Researcher: The surface this binder covers is a short, largely nonpolar helix and its neighbouring loops on 2-hydroxyhepta-2,4-diene-1,7-dioate isomerase.

The target sequence is: MKLARFGAIGRERPALVDDNGRLRDVSSVVPTFDPTTLTAPTLAALRRLDPTDFPLVPARTRLGTPWAGISKYIGIGLNYRDHALETGAQLPTEPVVFLKAISCLSGPNDPIIRPPESTRLDWEVELGIVIGRRASHVSQADALSCVLGYCLLNDVSERGFQKDRGGGQWTKGKGCDSFGPVGPWLVTRDEVPDPAALRLWLTVNGETMQDGSTAEMVFGVAELVSHVSRFMTLMPGDLIATGTPAGVGMGKTPPRYLQPGDEVHLGIDGLGEQRQRVIDWNSGR

The starting design, a helical minibinder of 65 residues, is: SKLRLLFQIFIEEMADDNDDPDDELDEAVKEAFDILKQGFSAEELRRRAKEAIRRFKERMRRKRQ

This is the structural model for those sequences.
Amino acid sequence: MKLARFGAIGRERPALVDDNGRLRDVSSVVPTFDPTTLTAPTLAALRRLDPTDFPLVPARTRLGTPWAGISKYIGIGLNYRDHALETGAQLPTEPVVFLKAISCLSGPNDPIIRPPESTRLDWEVELGIVIGRRASHVSQADALSCVLGYCLLNDVSERGFQKDRGGGQWTKGKGCDSFGPVGPWLVTRDEVPDPAALRLWLTVNGETMQDGSTAEMVFGVAELVSHVSRFMTLMPGDLIATGTPAGVGMGKTPPRYLQPGDEVHLGIDGLGEQRQRVIDWNSGR
Amino acid sequence: SKLRLLFQIFIEEMADDNDDPDDELDEAVKEAFDILKQGFSAEELRRRAKEAIRRFKERMRRKRQ
């Protein structure tokens, strides 16, 4: 099943994606998608609906995050072999874990806002893990049972804030407003049989920047869930960004960064696509 | 609507159930939808759907032992 939410910021409504890729408004049966409704029984009940019994959502309607009530947005650094090589970093012996502020979350097609003082705004296409069940000190063997599904992420980064101004912490560079586009869909685990066999790609103004595979991940989905659960309780609706392949702006020769007016376009096979326009923090009313 | 009532029952009665989807769950959900199709009153639908969920929870508890 593919789940989405649509409408104005803070007023998003739940939708299912039908067999033709169209959104069907299911707000008549559930109030939204959040940890209280994203349960196995409710999802099983949603699967029994005929989507043609529900109103079509207009094609140009704004998409929000596919679910609400996200308590943590966890990022994994240096998890692709090719990306570590392009930055001159050694492959880590265990997952590099950071947090993105929940206030950074935005819809899949919402603008990326260049913050004040930013000169090194960057993109990162990533596979997202969506937690469906409370996980604390879970084994790798049990880890996949805690996964609800997957989504497409853009781990938007400001490299000056991350690397030069972070004091060894990435938080300043990862968590600015708009730095967490999520969606268009939450795709349930049954529709992604091998999360280690997905193509991911990203373009800026139609030019290919990233074109990689989740097969290049150093730590797989089960290992990441198991590892992170040893340091914090993973709650239903929590999000893990699993890392990005080679082709980030910082890794280009010469380095290349996002500017106001740029368009970022990204996708992962089976998880849909995102488009964001870059705007300046004080532009447009 | 009785469909909204059925979903509300799943949300309320299954709030603490974090199990993986399986065939037992799918059969229990199917039973609840078959009850919906029989056109019972809202009160009778609630009673019958809660009973179906209670039987499912008992089967799952025994299966895990």

How do they meet?

Modeller: Every structure and outcome here is predicted, and none is measured. The binder's first two helices lie against the target helix running from Ala40 to Arg48, and the first also reaches target loop residues such as Val29, Val30 and Leu49. Each trial is compared with the incumbent, the best design so far.

Researcher: Leu25, in the binder's second helix, rests on target Ala40, Pro41 and Ala44. Does L25I bring stronger binding than the starting design has?

Modeller: Yes, stronger binding is predicted, and this becomes the incumbent. Ile25 keeps Ala40 and Pro41 but leaves Ala44. Binder Val29 trades target Arg48 for Pro41, and binder Arg4 reaches target Ser28. Isoleucine branches closer to the backbone, which may let the helix settle better around the proline.

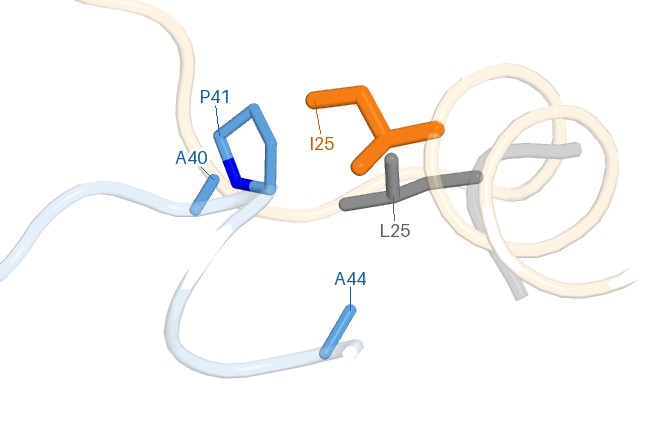
L25I beside target Ala40, Pro41 and Ala44, with the old side chain gray, the new one orange and target residues blue. Throughout, dashed lines are the polar contacts of just the one model drawn; some don't hold up in repeat predictions, and the text doesn't count them.

Researcher: Binder Arg46, in the third helix, has no steady contact with the target. What would you expect from R46E?

Modeller: Expect much stronger binding, so the mutation is carried forward. Glu46 has no steady contact either, so contacts don't explain the gain. Reversing a charge on this strongly basic helix might steady the fold or suit the arginines around the target site.

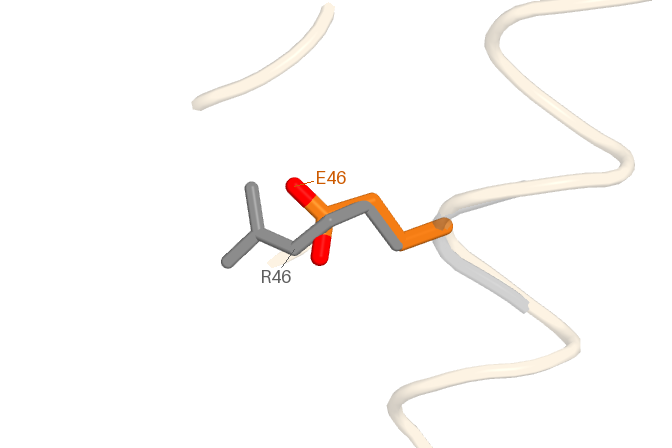
R46E on the binder, with no target residue close enough to be drawn.

Researcher: Binder Arg4 touches target Ser28, and Ile25 touches target Ala40 and Pro41. Asn18, in a binder loop, lies against target Thr39 and hydrogen-bonds to the backbones of Ala40 and Gly132, while its own backbone bonds to target Arg133. Explain what R4M, N18M and I25V together do to binding.

Modeller: They greatly impair predicted binding, and the incumbent stays. The variant cannot be placed reliably on the target. Methionine cannot reproduce asparagine's side-chain hydrogen bonds, which is a plausible cause, but the three mutations cannot be separated.

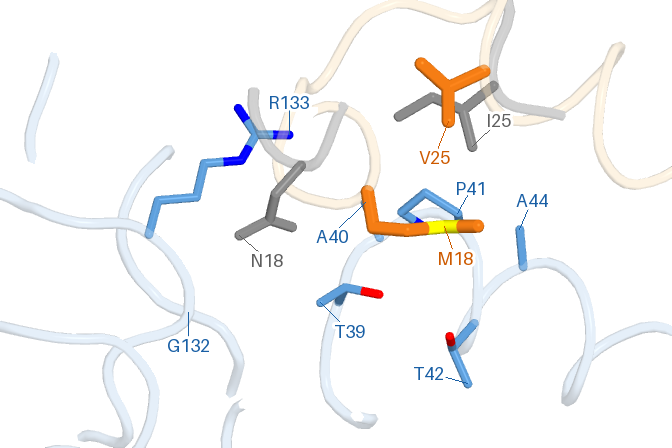
N18M and I25V laid onto the earlier design's pose, near target Thr39, Ala40, Pro41, Gly132 and Arg133.

Researcher: Phe7, in the binder's first helix, sits among target Val29, Val30, Ala45, Leu46 and Leu49. Tighter or looser binding after F7W?

Modeller: Far looser, by prediction, so Phe7 stays. Trp7 gains target Thr42, loses Leu49 and keeps the others, while binder Arg4 leaves target Ser28. The larger ring system probably fits this hydrophobic patch awkwardly, even though it still touches much of it.

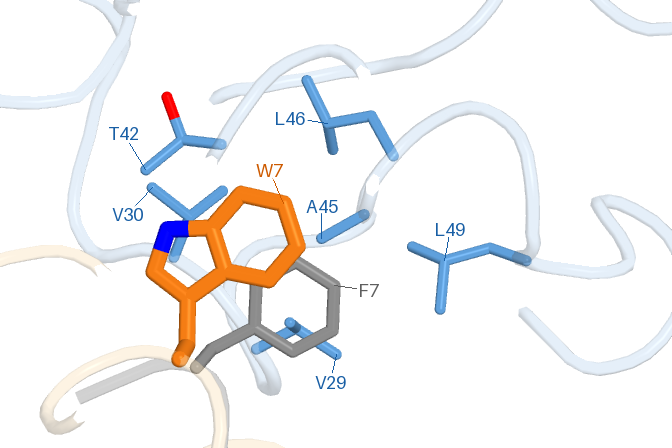
F7W among target Val29, Val30, Thr42, Ala45, Leu46 and Leu49.

Researcher: Binder Leu3, in the first helix, touches target Val29 and Leu49. In the second helix, the binder's own Val29 meets target Pro41, Ala44 and Ala45, and Phe33 covers target Ala45 and Arg48. Would L3F, V29F and F33A leave it binding any differently from the incumbent?

Modeller: Yes, it is predicted to bind far more weakly, and none is kept. No dependable bound arrangement emerges. Two new rings may crowd the interface while alanine leaves a gap where a ring was, but no single mutation can be blamed.

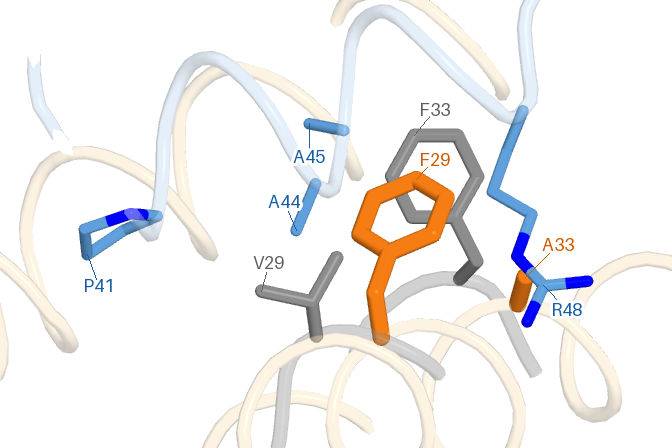
V29F and F33A with target Pro41, Ala44, Ala45 and Arg48.

Researcher: Binder Phe7 occupies that hydrophobic patch, loop residue Asp19 forms a salt bridge with target Arg133, and binder Val29 faces target Pro41, Ala44 and Ala45. Do F7V, D19Q and V29L strengthen binding?

Modeller: No, modelled binding weakens sharply, and the incumbent holds. Val7 no longer reaches target Val30 or Leu46, Gln19 loses the salt bridge, and Leu29 exchanges target Pro41 for Arg48. Other contacts rearrange, with binder Arg4 reaching target Asp53 and Phe54. An underfilled patch, the missing charge or the bulkier leucine could each contribute.

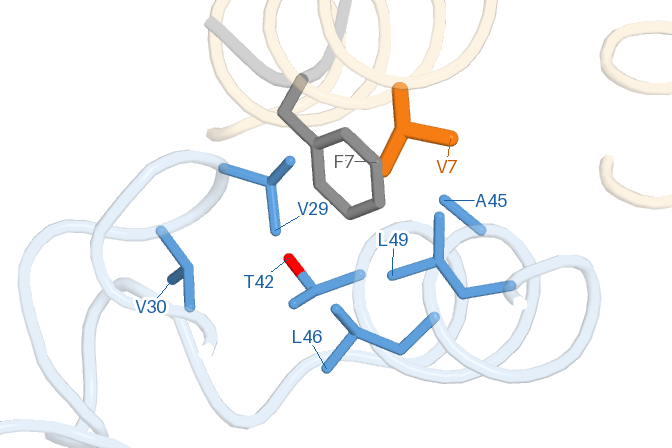
F7V among target Val29, Val30, Thr42, Ala45, Leu46 and Leu49.

Researcher: Binder Met14, in the first helix, leans on target Pro41. In the second, Asp26 grazes target Ala44, and Val29 sits on target Pro41, Ala44 and Ala45. What would you expect from M14Y, D26F and V29M?

Modeller: Expect much weaker binding, so these are dropped. The variant finds no convincing position, leaving its contacts unknown. All three mutations add bulk over the target helix and may together prevent a close approach.

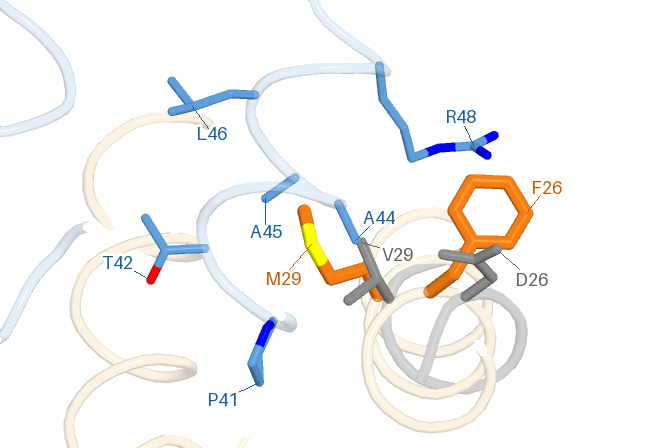
V29M and D26F laid onto the earlier design's pose, near target Pro41, Ala44, Ala45 and Arg48.

Researcher: Binder Ser1 brushes target Ser28, first-helix Phe10 touches target Ala45, and Asp26 just reaches target Ala44. Explain what S1M, F10A and D26E do to binding.

Modeller: They severely impair computed binding and are not kept. Met1 has no steady partner, Ala10 touches target Pro41, and Glu26 contacts target Ala44 and forms a salt bridge with Arg47. Binder Asn18, however, loses target Thr39 and its hydrogen bonds to Ala40 and Gly132. The new salt bridge apparently cannot offset the loosened loop, the lost ring, or both.

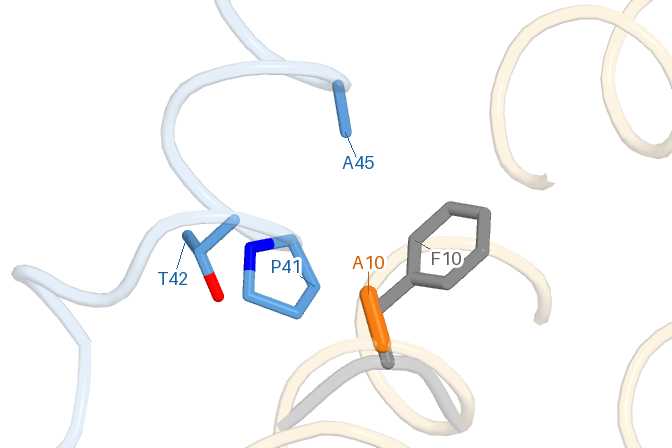
F10A beside target Pro41, Thr42 and Ala45.

Researcher: Binder Phe10 still touches target Ala45. Loop residue Asp20 skims target Arg133, and Asp22, in the binder's second helix, forms a salt bridge with it. Tighter or looser after F10I, D20E and D22E?

Modeller: Tighter, as predicted binding goes, and all three join the incumbent. Ile10 lies on target Pro41, Glu20 has no steady contact, and Glu22 only grazes target Arg47. Binder Ile11 moves from target Thr37 to Thr42, and binder Asp19 settles against Arg133. Alanine at position 10 also reaches Pro41, so that contact alone is no explanation. Isoleucine may fill the space better, but its effect is not isolated.

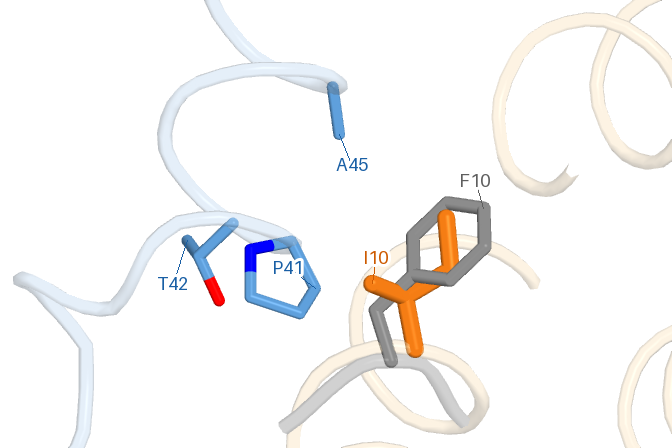
F10I beside target Pro41, Thr42 and Ala45.

Researcher: Binder Phe7 remains against target Val29, Val30, Ala45, Leu46 and Leu49. Would F7M make the design bind any differently?

Modeller: No, predicted binding is essentially the same, and Phe7 stays. Met7 keeps target Val29, Ala45 and Leu46, while binder Ile10 picks up Ala45 and binder Phe33 picks up Leu49. Flexible methionine is close to phenylalanine in size and probably adapts to the patch, with its neighbours covering some of what it misses.

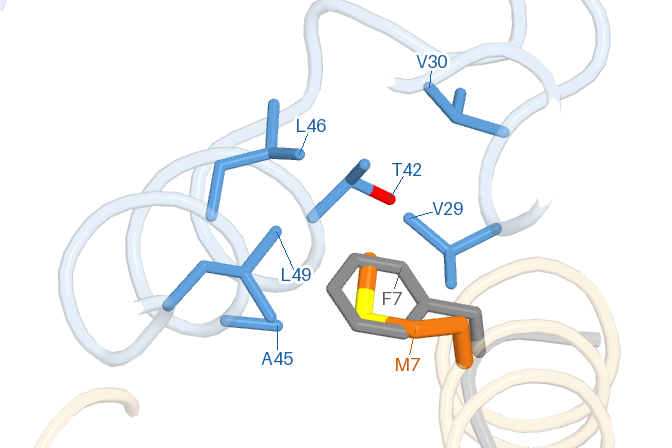
F7M among target Val29, Val30, Thr42, Ala45, Leu46 and Leu49.

Researcher: Binder Ala15, in a loop, and Ala28, in the second helix, have no steady target contact, while nearby Lys30 lies along target Arg48. How do A15S, A28I and K30E alter recognition of the target?

Modeller: Modelled recognition is about unchanged, so the incumbent remains. Ser15 and Ile28 stay out of contact. Glu30 still touches Arg48 but forms no salt bridge, which suggests that this contact depends little on charge.

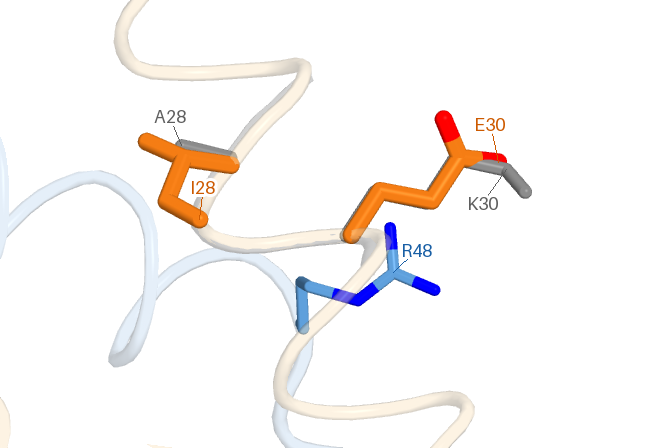
K30E and A28I with target Arg48.

Researcher: Arg4, in the binder's first helix, rests on target Ser28. Does R4K bring stronger binding?

Modeller: No, predicted binding roughly matches the incumbent's, and Arg4 is retained. Lys4 lightly touches target Ser28 and Val29, and binder Glu22 gains a salt bridge with target Arg189. This edge position seems to accept either long, positive side chain.

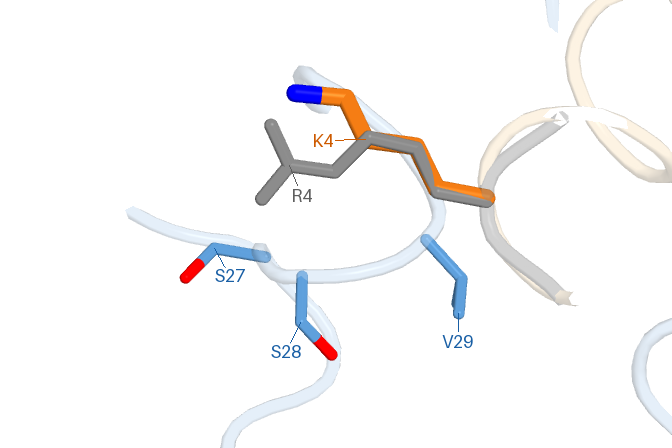
R4K near target Ser27, Ser28 and Val29.

Researcher: Binder Val29 nestles against target Pro41, Ala44 and Ala45. What would you expect from V29W alone?

Modeller: Expect far weaker binding, so valine stays. Trp29 keeps those partners and adds a hydrogen bond to the Pro41 backbone. Yet binder Ile11, Asp19 and Lys30 lose their packing against target Thr42, Arg133 and Arg48, respectively. The large ring probably props the surfaces apart.

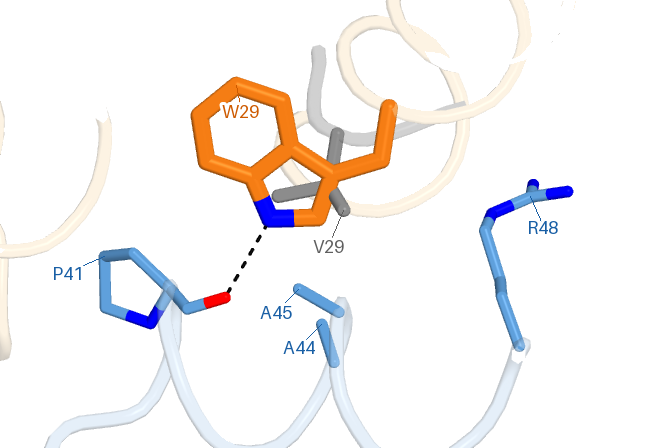
V29W against target Pro41, Ala44, Ala45 and Arg48.

Researcher: Binder Phe33 covers target Ala45 and Arg48. Explain what F33K does to binding.

Modeller: It greatly impairs predicted binding and is not kept. Lys33 touches Arg48 and hydrogen-bonds to its backbone, but leaves Ala45. The binder shifts, and its Leu3, Ile11 and Asp19 lose packing against target Val29, Thr42 and Arg133. The ring likely helps seat the binder, a job that a positive side chain beside an arginine does poorly.

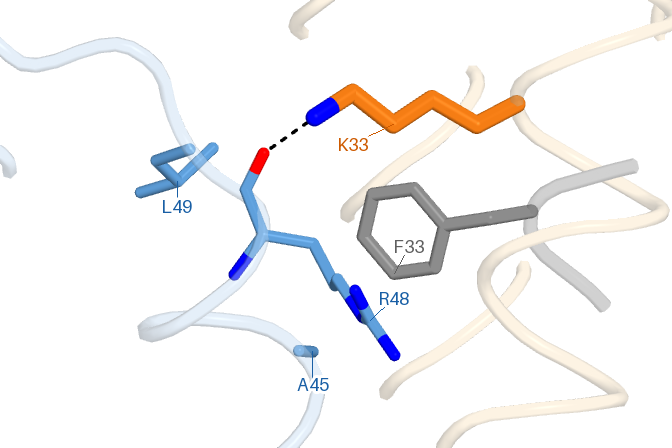
F33K beside target Ala45, Arg48 and Leu49.

Researcher: Which design ranks best overall?

Modeller: The one carrying F10I, D20E, D22E, L25I and R46E. It is predicted to bind far better than the start, with a confidently modelled interface.

Its sequence is: SKLRLLFQIIIEEMADDNDEPEDEIDEAVKEAFDILKQGFSAEELERRAKEAIRRFKERMRRKRQ

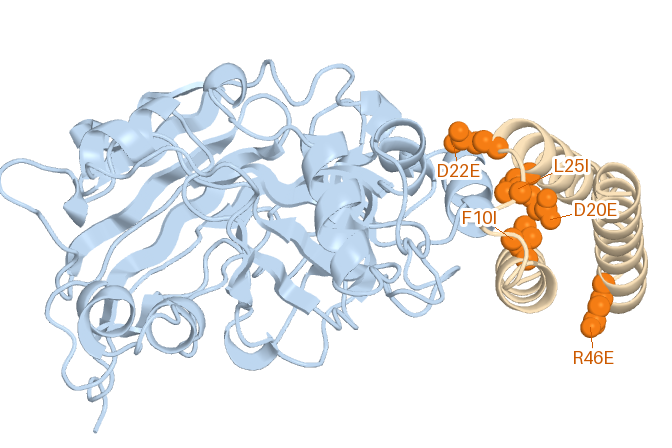
The final complex, with the target pale blue, the binder pale orange and side chains that differ from the start as orange spheres.

Researcher: What does this target want from a binder?

Modeller: The predictions favor a nonpolar face with closely matched side-chain sizes. Binder position 7 suits phenylalanine or methionine, position 29 suits compact valine, and Phe33 covers target Ala45 and Arg48. Binder Ile10, Met14 and Ile25 gather around target Pro41, with isoleucine preferred to leucine at 25. The best design also keeps binder Asn18 hydrogen-bonded to the target backbone and Asp19 paired with target Arg133, though neither is changed alone. Away from the interface, glutamate is strongly favored over arginine at binder position 46.

The predictions argue against tryptophan at binder position 7 or 29 and lysine at 33. Every variant that enlarges position 29 fares far worse, although only tryptophan is isolated. They also disfavor gaining a hydrogen bond or salt bridge at the cost of the surrounding fit.